User: A glutamate on a helix of the target, the glutaredoxin-like protein NrdH from Microbacterium, is held by several residues of one nanobody loop. How do edits to this nanobody affect the interface?

The target sequence is: MSLPSHLTAPPSGDITVWTKPSCVQCTAVKRRLTEAGVPFTERDLTAEEHESDLEYFRKLGYRSAPITAHGAVAVPGFVPAEIDRIIAAWRAEKDAEVGA

The starting nanobody is: QVQLVESGGGLVQPGGSLRLSCAASGFTLSNNAVNWYRQVPGQGLEWVTSIGIYGTTYYADSVKGRFTVSRDNPKSTVSLQMNSLKPEDTGVYYCMAFPAENPTKRHWGQGTQVTVSS

Predicted complex (target, then binder):
Amino acid sequence: MSLPSHLTAPPSGDITVWTKPSCVQCTAVKRRLTEAGVPFTERDLTAEEHESDLEYFRKLGYRSAPITAHGAVAVPGFVPAEIDRIIAAWRAEKDAEVGA
Amino acid sequence: QVQLVESGGGLVQPGGSLRLSCAASGFTLSNNAVNWYRQVPGQGLEWVTSIGIYGTTYYADSVKGRFTVSRDNPKSTVSLQMNSLKPEDTGVYYCMAFPAENPTKRHWGQGTQVTVSS
């Protein structure tokens, strides 16, 4: 999985999960994040207010929900190992915030 | 009247134990993951532990082996057992609950003070 490098700084915000209606894999991603205690923002990729986001992902070659994003990292689909890597990165960021 | 309330804080000597409780009223805690954070004056929130809907637990390295989080869904509570307490554990402890089906709907407690004096 590769992402555009213009997202070079880690965001200070939550993980975002881009979803669509009636999406089994979207549900699986959300369940894995919640079971890990990782809060996230859900955004409907099919909503009118997110048309520019859909276009952005299409330009990057991502064609389907779910898309799970944290900083420069985005994972299309439900890939447990990749979701777990996002979770680990999120936790490492939180530990570093307290240390700094 | 949706509330999440922490209790069980207090003053304890190094090496002592405390048991914190996070109690929900006005909503069902069983559909929520619960995180514990702590805040030392002059610093941001430090994540301490998480417990998922099905009971999976995660701990910060600084508390592994000393703290145990558990949930009691019939009582709508989550508990944090803190053993072998150190002065570094001093702070205000907050619980936060969030559901998978509406993850932006987060509930925060008011905090409970834990002081480990040396």

Advisor: All structures and outcomes here are computed, and no experiment backs them. Numbering runs sequentially along each chain, without an antibody scheme. That glutamate is the target's E35, hydrogen bonded by the binder's CDR2. CDR1 and CDR3 cover the target's T34 and the loop from G37 to F40, while the framework meets a second helix at K94 and V98.

User: The binder's E101, in CDR3, only grazes the target's E42. What does E101R do?

Advisor: Predicted binding is sharply reduced, and the mutant has no reliable docked position. Arginine might seem a better neighbor for E42, but the site also carries positive residues such as the target's R31, which may repel it.

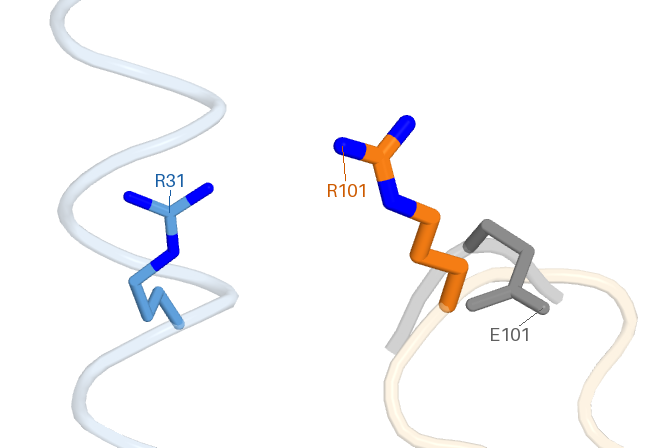
E101R near the target's R31, with the old side chain gray, the new one orange and target residues blue. Here and below, any dashes link polar atoms that lie close in one sampled model; the text goes by what most predictions agree on, which may be fewer bonds.

User: How about G52F with P103L? The binder's G52, in CDR2, brushes the target's T34 and E35, and P103, in CDR3, rests on its F40.

Advisor: The calculation strongly disfavors the pair and cannot place the nanobody with confidence. Phenylalanine may not fit where glycine sits, or losing proline may loosen CDR3.

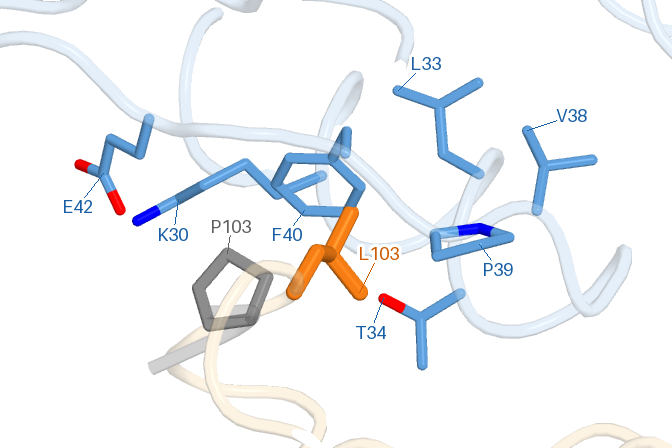
P103L overlaid on the earlier pose, near the target's T34, P39 and F40.

User: Next is S50Q with G55Q, both in CDR2. S50 lightly touches the target's A36 and G37, and G55 its E35.

Advisor: The modelled interaction gets weaker, and the pose becomes uncertain. Both edits lengthen small residues, so crowding is plausible, though neither can be singled out.

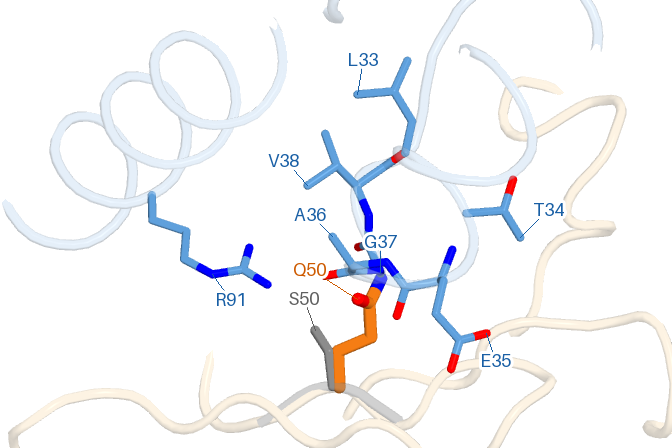
S50Q overlaid on the earlier pose, near the target's A36, G37 and R91.

User: And G52N with T104Y? Besides the glycine beside E35, this changes a CDR3 threonine lying against the target's T41.

Advisor: This mutant is expected to reduce affinity greatly, and no dependable complex emerges. Asparagine could crowd the helix, or tyrosine could be too bulky for the strand around T41.

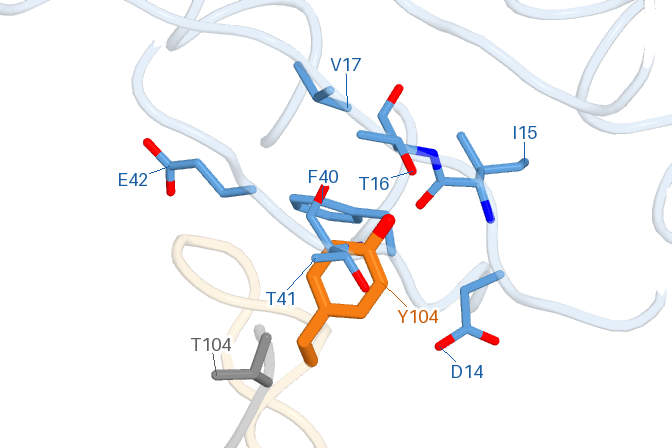
T104Y overlaid on the earlier pose, near the target's F40, T41 and E42.

User: The binder's Y58, in CDR2, lies against the target's A36 and R91. What happens with Y58R?

Advisor: Predicted binding falls steeply, leaving no trustworthy pose. The edit removes a flat packing surface and brings a positive charge toward R91, and both probably hurt.

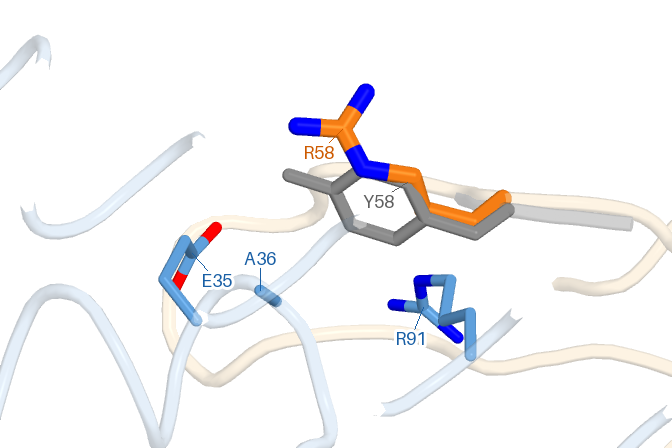
Y58R beside the target's E35, A36 and R91.

User: What about Y54H with T104A? Y54, in CDR2, leans on the target's E35 and shares a backbone hydrogen bond with it, while T104 contacts T41.

Advisor: The modelled interaction gets much weaker, with no settled arrangement. Both replacements are smaller, so lost packing at either position could be responsible.

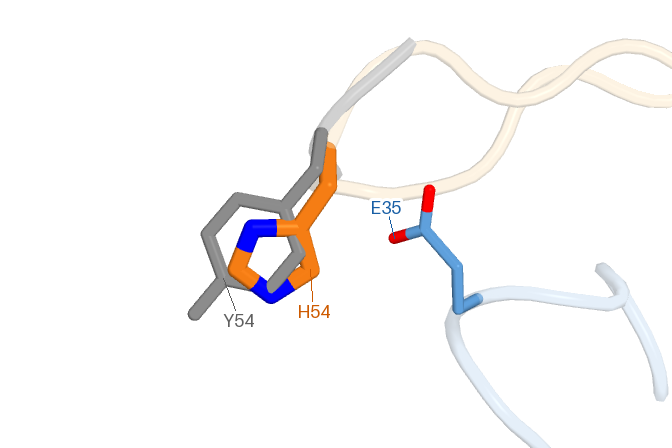
Y54H overlaid on the earlier pose, beside the target's E35.

User: Now G52L with F98Y. G52 skims the helix, and F98, in CDR3, covers the target's T34, G37, V38 and P39.

Advisor: The pair is heavily disfavored by the calculation, which finds no convincing pose. Tyrosine's hydroxyl may be hard to bury on that largely nonpolar patch, but leucine at 52 could explain the loss equally well.

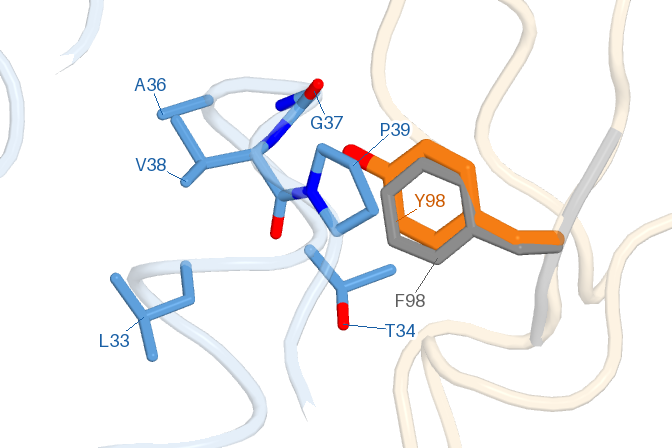
F98Y overlaid on the earlier pose, near the target's T34, G37, V38 and P39.

User: What of T56S with T104N? T56, in CDR2, contacts the target's E35 through packing and both backbone and side-chain hydrogen bonds. T104 sits on T41.

Advisor: Predicted binding is greatly improved, making this the best design so far. S56 keeps the same contacts with E35. N104 still meets T41, and now also lies against E42 and hydrogen bonds to its backbone. The binder's framework D61 gains a backbone hydrogen bond with the target's D95. The amide's longer reach is a plausible contributor, but the two edits share the credit.

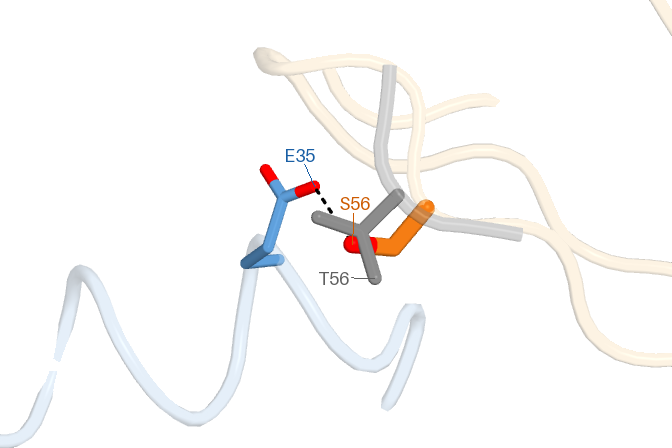
T56S beside the target's E35.

User: Building on that, what does N35R do? The binder's N35, in CDR1, hydrogen bonds to the backbone of the target's G37.

Advisor: A large drop in affinity is expected, and the docking becomes unreliable. Arginine is probably too long to preserve that close bond, and it brings positive charge near the target's K94.

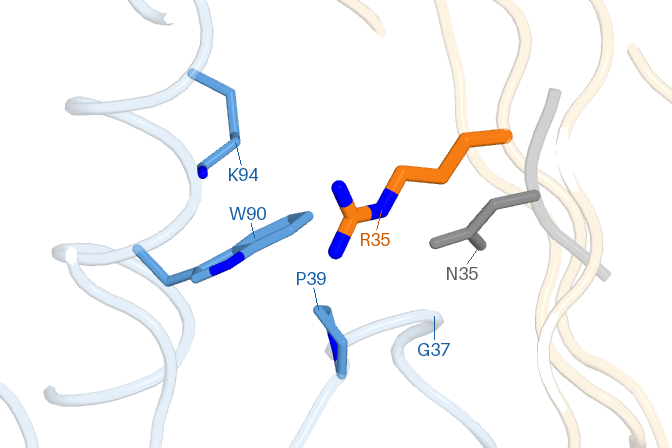
N35R near the target's G37, P39, W90 and K94.

User: The binder's I53, in CDR2, rests on the target's T34 and has a backbone hydrogen bond with E35. How does I53T fare?

Advisor: The modelled interaction gets stronger, so I53T joins T56S and T104N in the best design so far. Threonine gives up the packing on T34, keeps the backbone bond and adds another hydrogen bond to E35. Its hydroxyl seems to suit the carboxylate better than a hydrocarbon does.

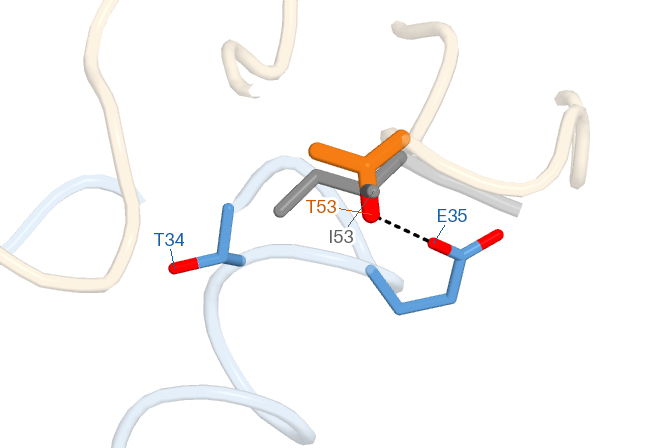
I53T beside the target's T34 and E35.

User: And A33Q with G52R? The binder's A33, in CDR1, sits against the target's T34, which G52 also brushes.

Advisor: Predicted binding is reduced by a wide margin, with no credible pose. Arginine could in principle pair with E35, but two long side chains probably lack room against this helix.

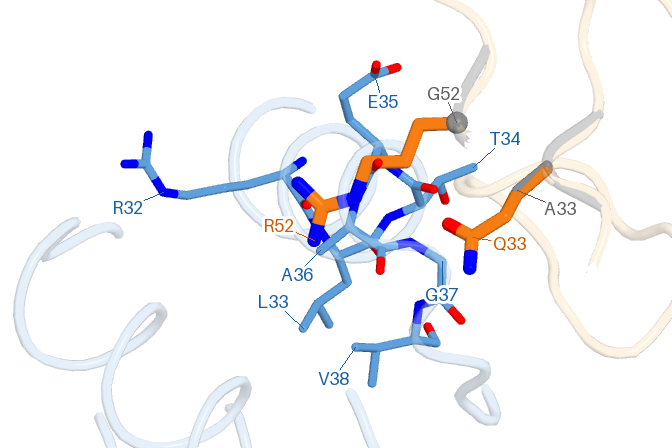
G52R and A33Q overlaid on the earlier pose, near the target's T34, E35 and G37.

User: Consider F98H with P103K. F98 covers the target's T34 and G37 through P39, and P103 now touches both F40 and E42.

Advisor: The calculation strongly disfavors this mutant and leaves its placement unresolved. Both edits swap nonpolar rings for more polar side chains, which may undermine CDR3's packing.

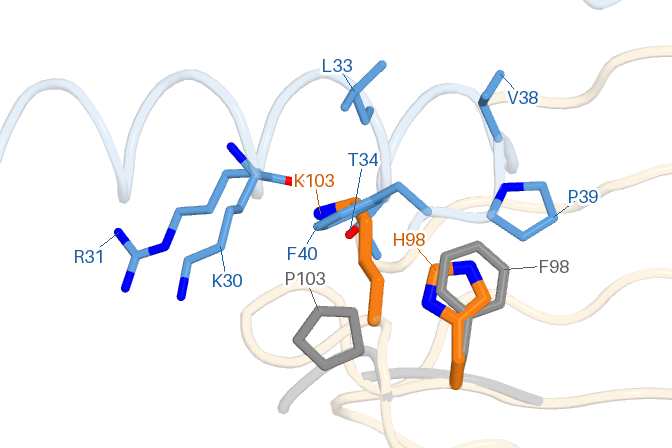
P103K and F98H overlaid on the earlier pose, near the target's T34, P39 and F40.

User: The binder's P99, in CDR3, makes only glancing contact with the target's T34. What about P99S?

Advisor: The modelled interaction gets far weaker, and the pose is in doubt. So slight a contact doesn't explain that. Proline may help shape the loop in this sequence.

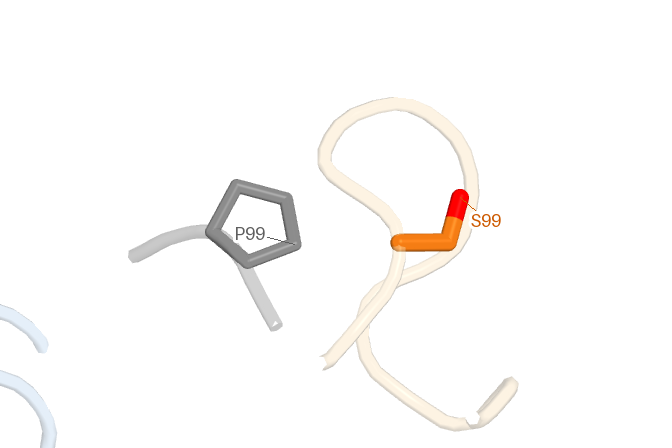
P99S overlaid on the earlier pose, with no target residue close enough to draw.

User: K105, also in CDR3, has no lasting contact with the target. Does K105V matter?

Advisor: Predicted binding is essentially unchanged, and the edit is not kept. Valine makes no steady contact either, so this side chain probably lies outside the interface.

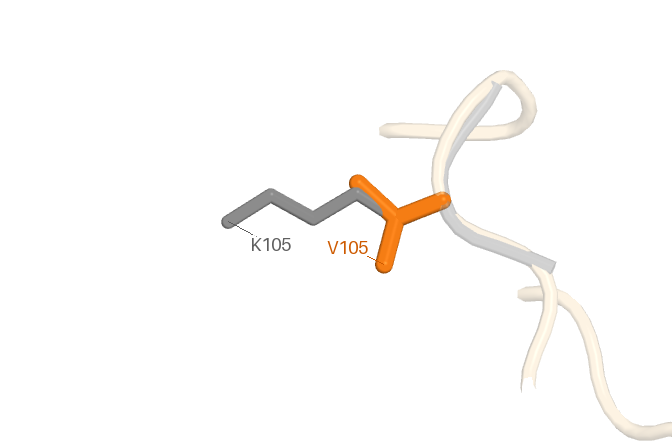
K105V, with no target residue close enough to draw.

User: What about N32Y together with P99S? The binder's N32, in CDR1, has no persistent target contact, and P99 grazes T34.

Advisor: The pair is expected to enhance affinity and is carried into the best design so far. Y32 stays off the target, and S99 still only grazes T34. However, the binder's A100 now reaches the target's K30 and forms a backbone hydrogen bond with T34, while S50 loses a contact with G37.

Since P99S alone is strongly disfavored, its effect evidently depends on residue 32. Perhaps tyrosine supports a more flexible CDR3 as it settles against the helix. N32Y is not tested alone.

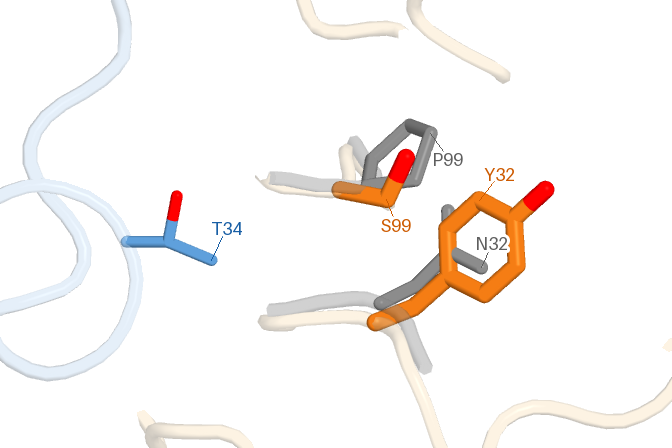
P99S and N32Y, with the target's T34.

User: And G52T with P103F? G52 lies by the target's T34 and E35, and P103 against its F40 and E42.

Advisor: Predicted binding is severely reduced, with no dependable pose. Threonine may crowd the helix, or phenylalanine may distort CDR3, and the pairing hides which.

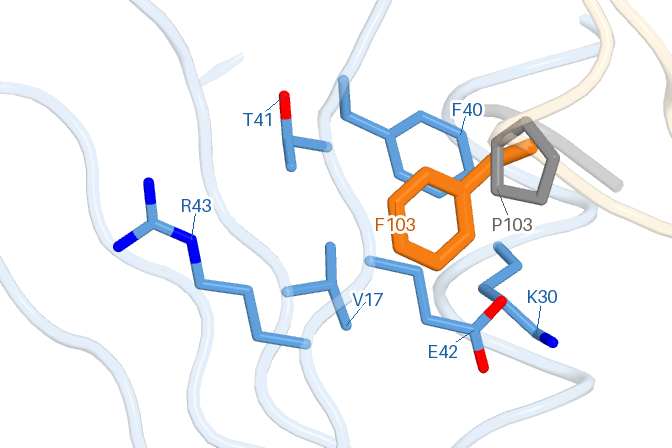
P103F overlaid on the earlier pose, near the target's K30, F40 and E42.

User: Which design comes out best overall?

Advisor: The one carrying N32Y, I53T, T56S, P99S and T104N. Its predicted binding is greatly improved over the start, and its interface is modelled with confidence.

Its sequence is: QVQLVESGGGLVQPGGSLRLSCAASGFTLSNYAVNWYRQVPGQGLEWVTSIGTYGSTYYADSVKGRFTVSRDNPKSTVSLQMNSLKPEDTGVYYCMAFSAENPNKRHWGQGTQVTVSS

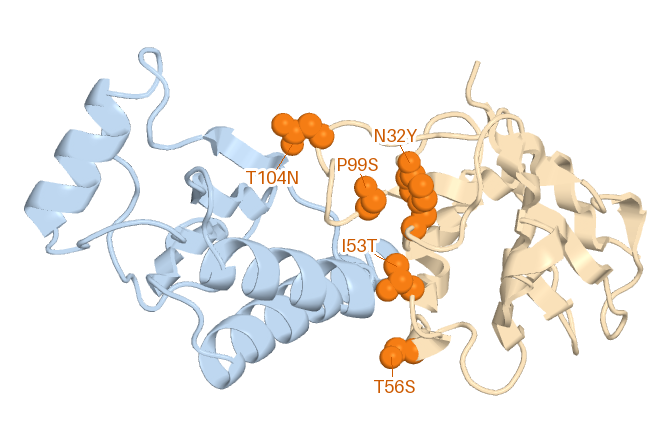
The final complex, with the target pale blue, the binder pale orange and side chains that differ from the start as orange spheres.

User: So what does this target want from a binder?

Advisor: The predictions favor surrounding the target's E35 with hydrogen bonds, from the CDR2 backbone and small hydroxyl side chains at binder positions 53 and 56. They favor keeping the binder's short, polar N35 against G37, and its aromatic Y58 against A36 and R91.

In CDR3, the preferred model has nonpolar F98 over T34 and the adjoining loop, small A100 against the helix, P103 on F40, and an amide at 104 reaching E42's backbone. Serine at 99 is favored only alongside Y32.

The calculation disfavors arginine at binder positions 35, 58 and 101. Every mutant replacing G52, F98 or P103 also loses predicted binding, though each carries a second edit, so keeping those three is prudent rather than proven. Overall, the predictions favor modest polar edits at existing contacts over added bulk or positive charge where the proteins already fit closely.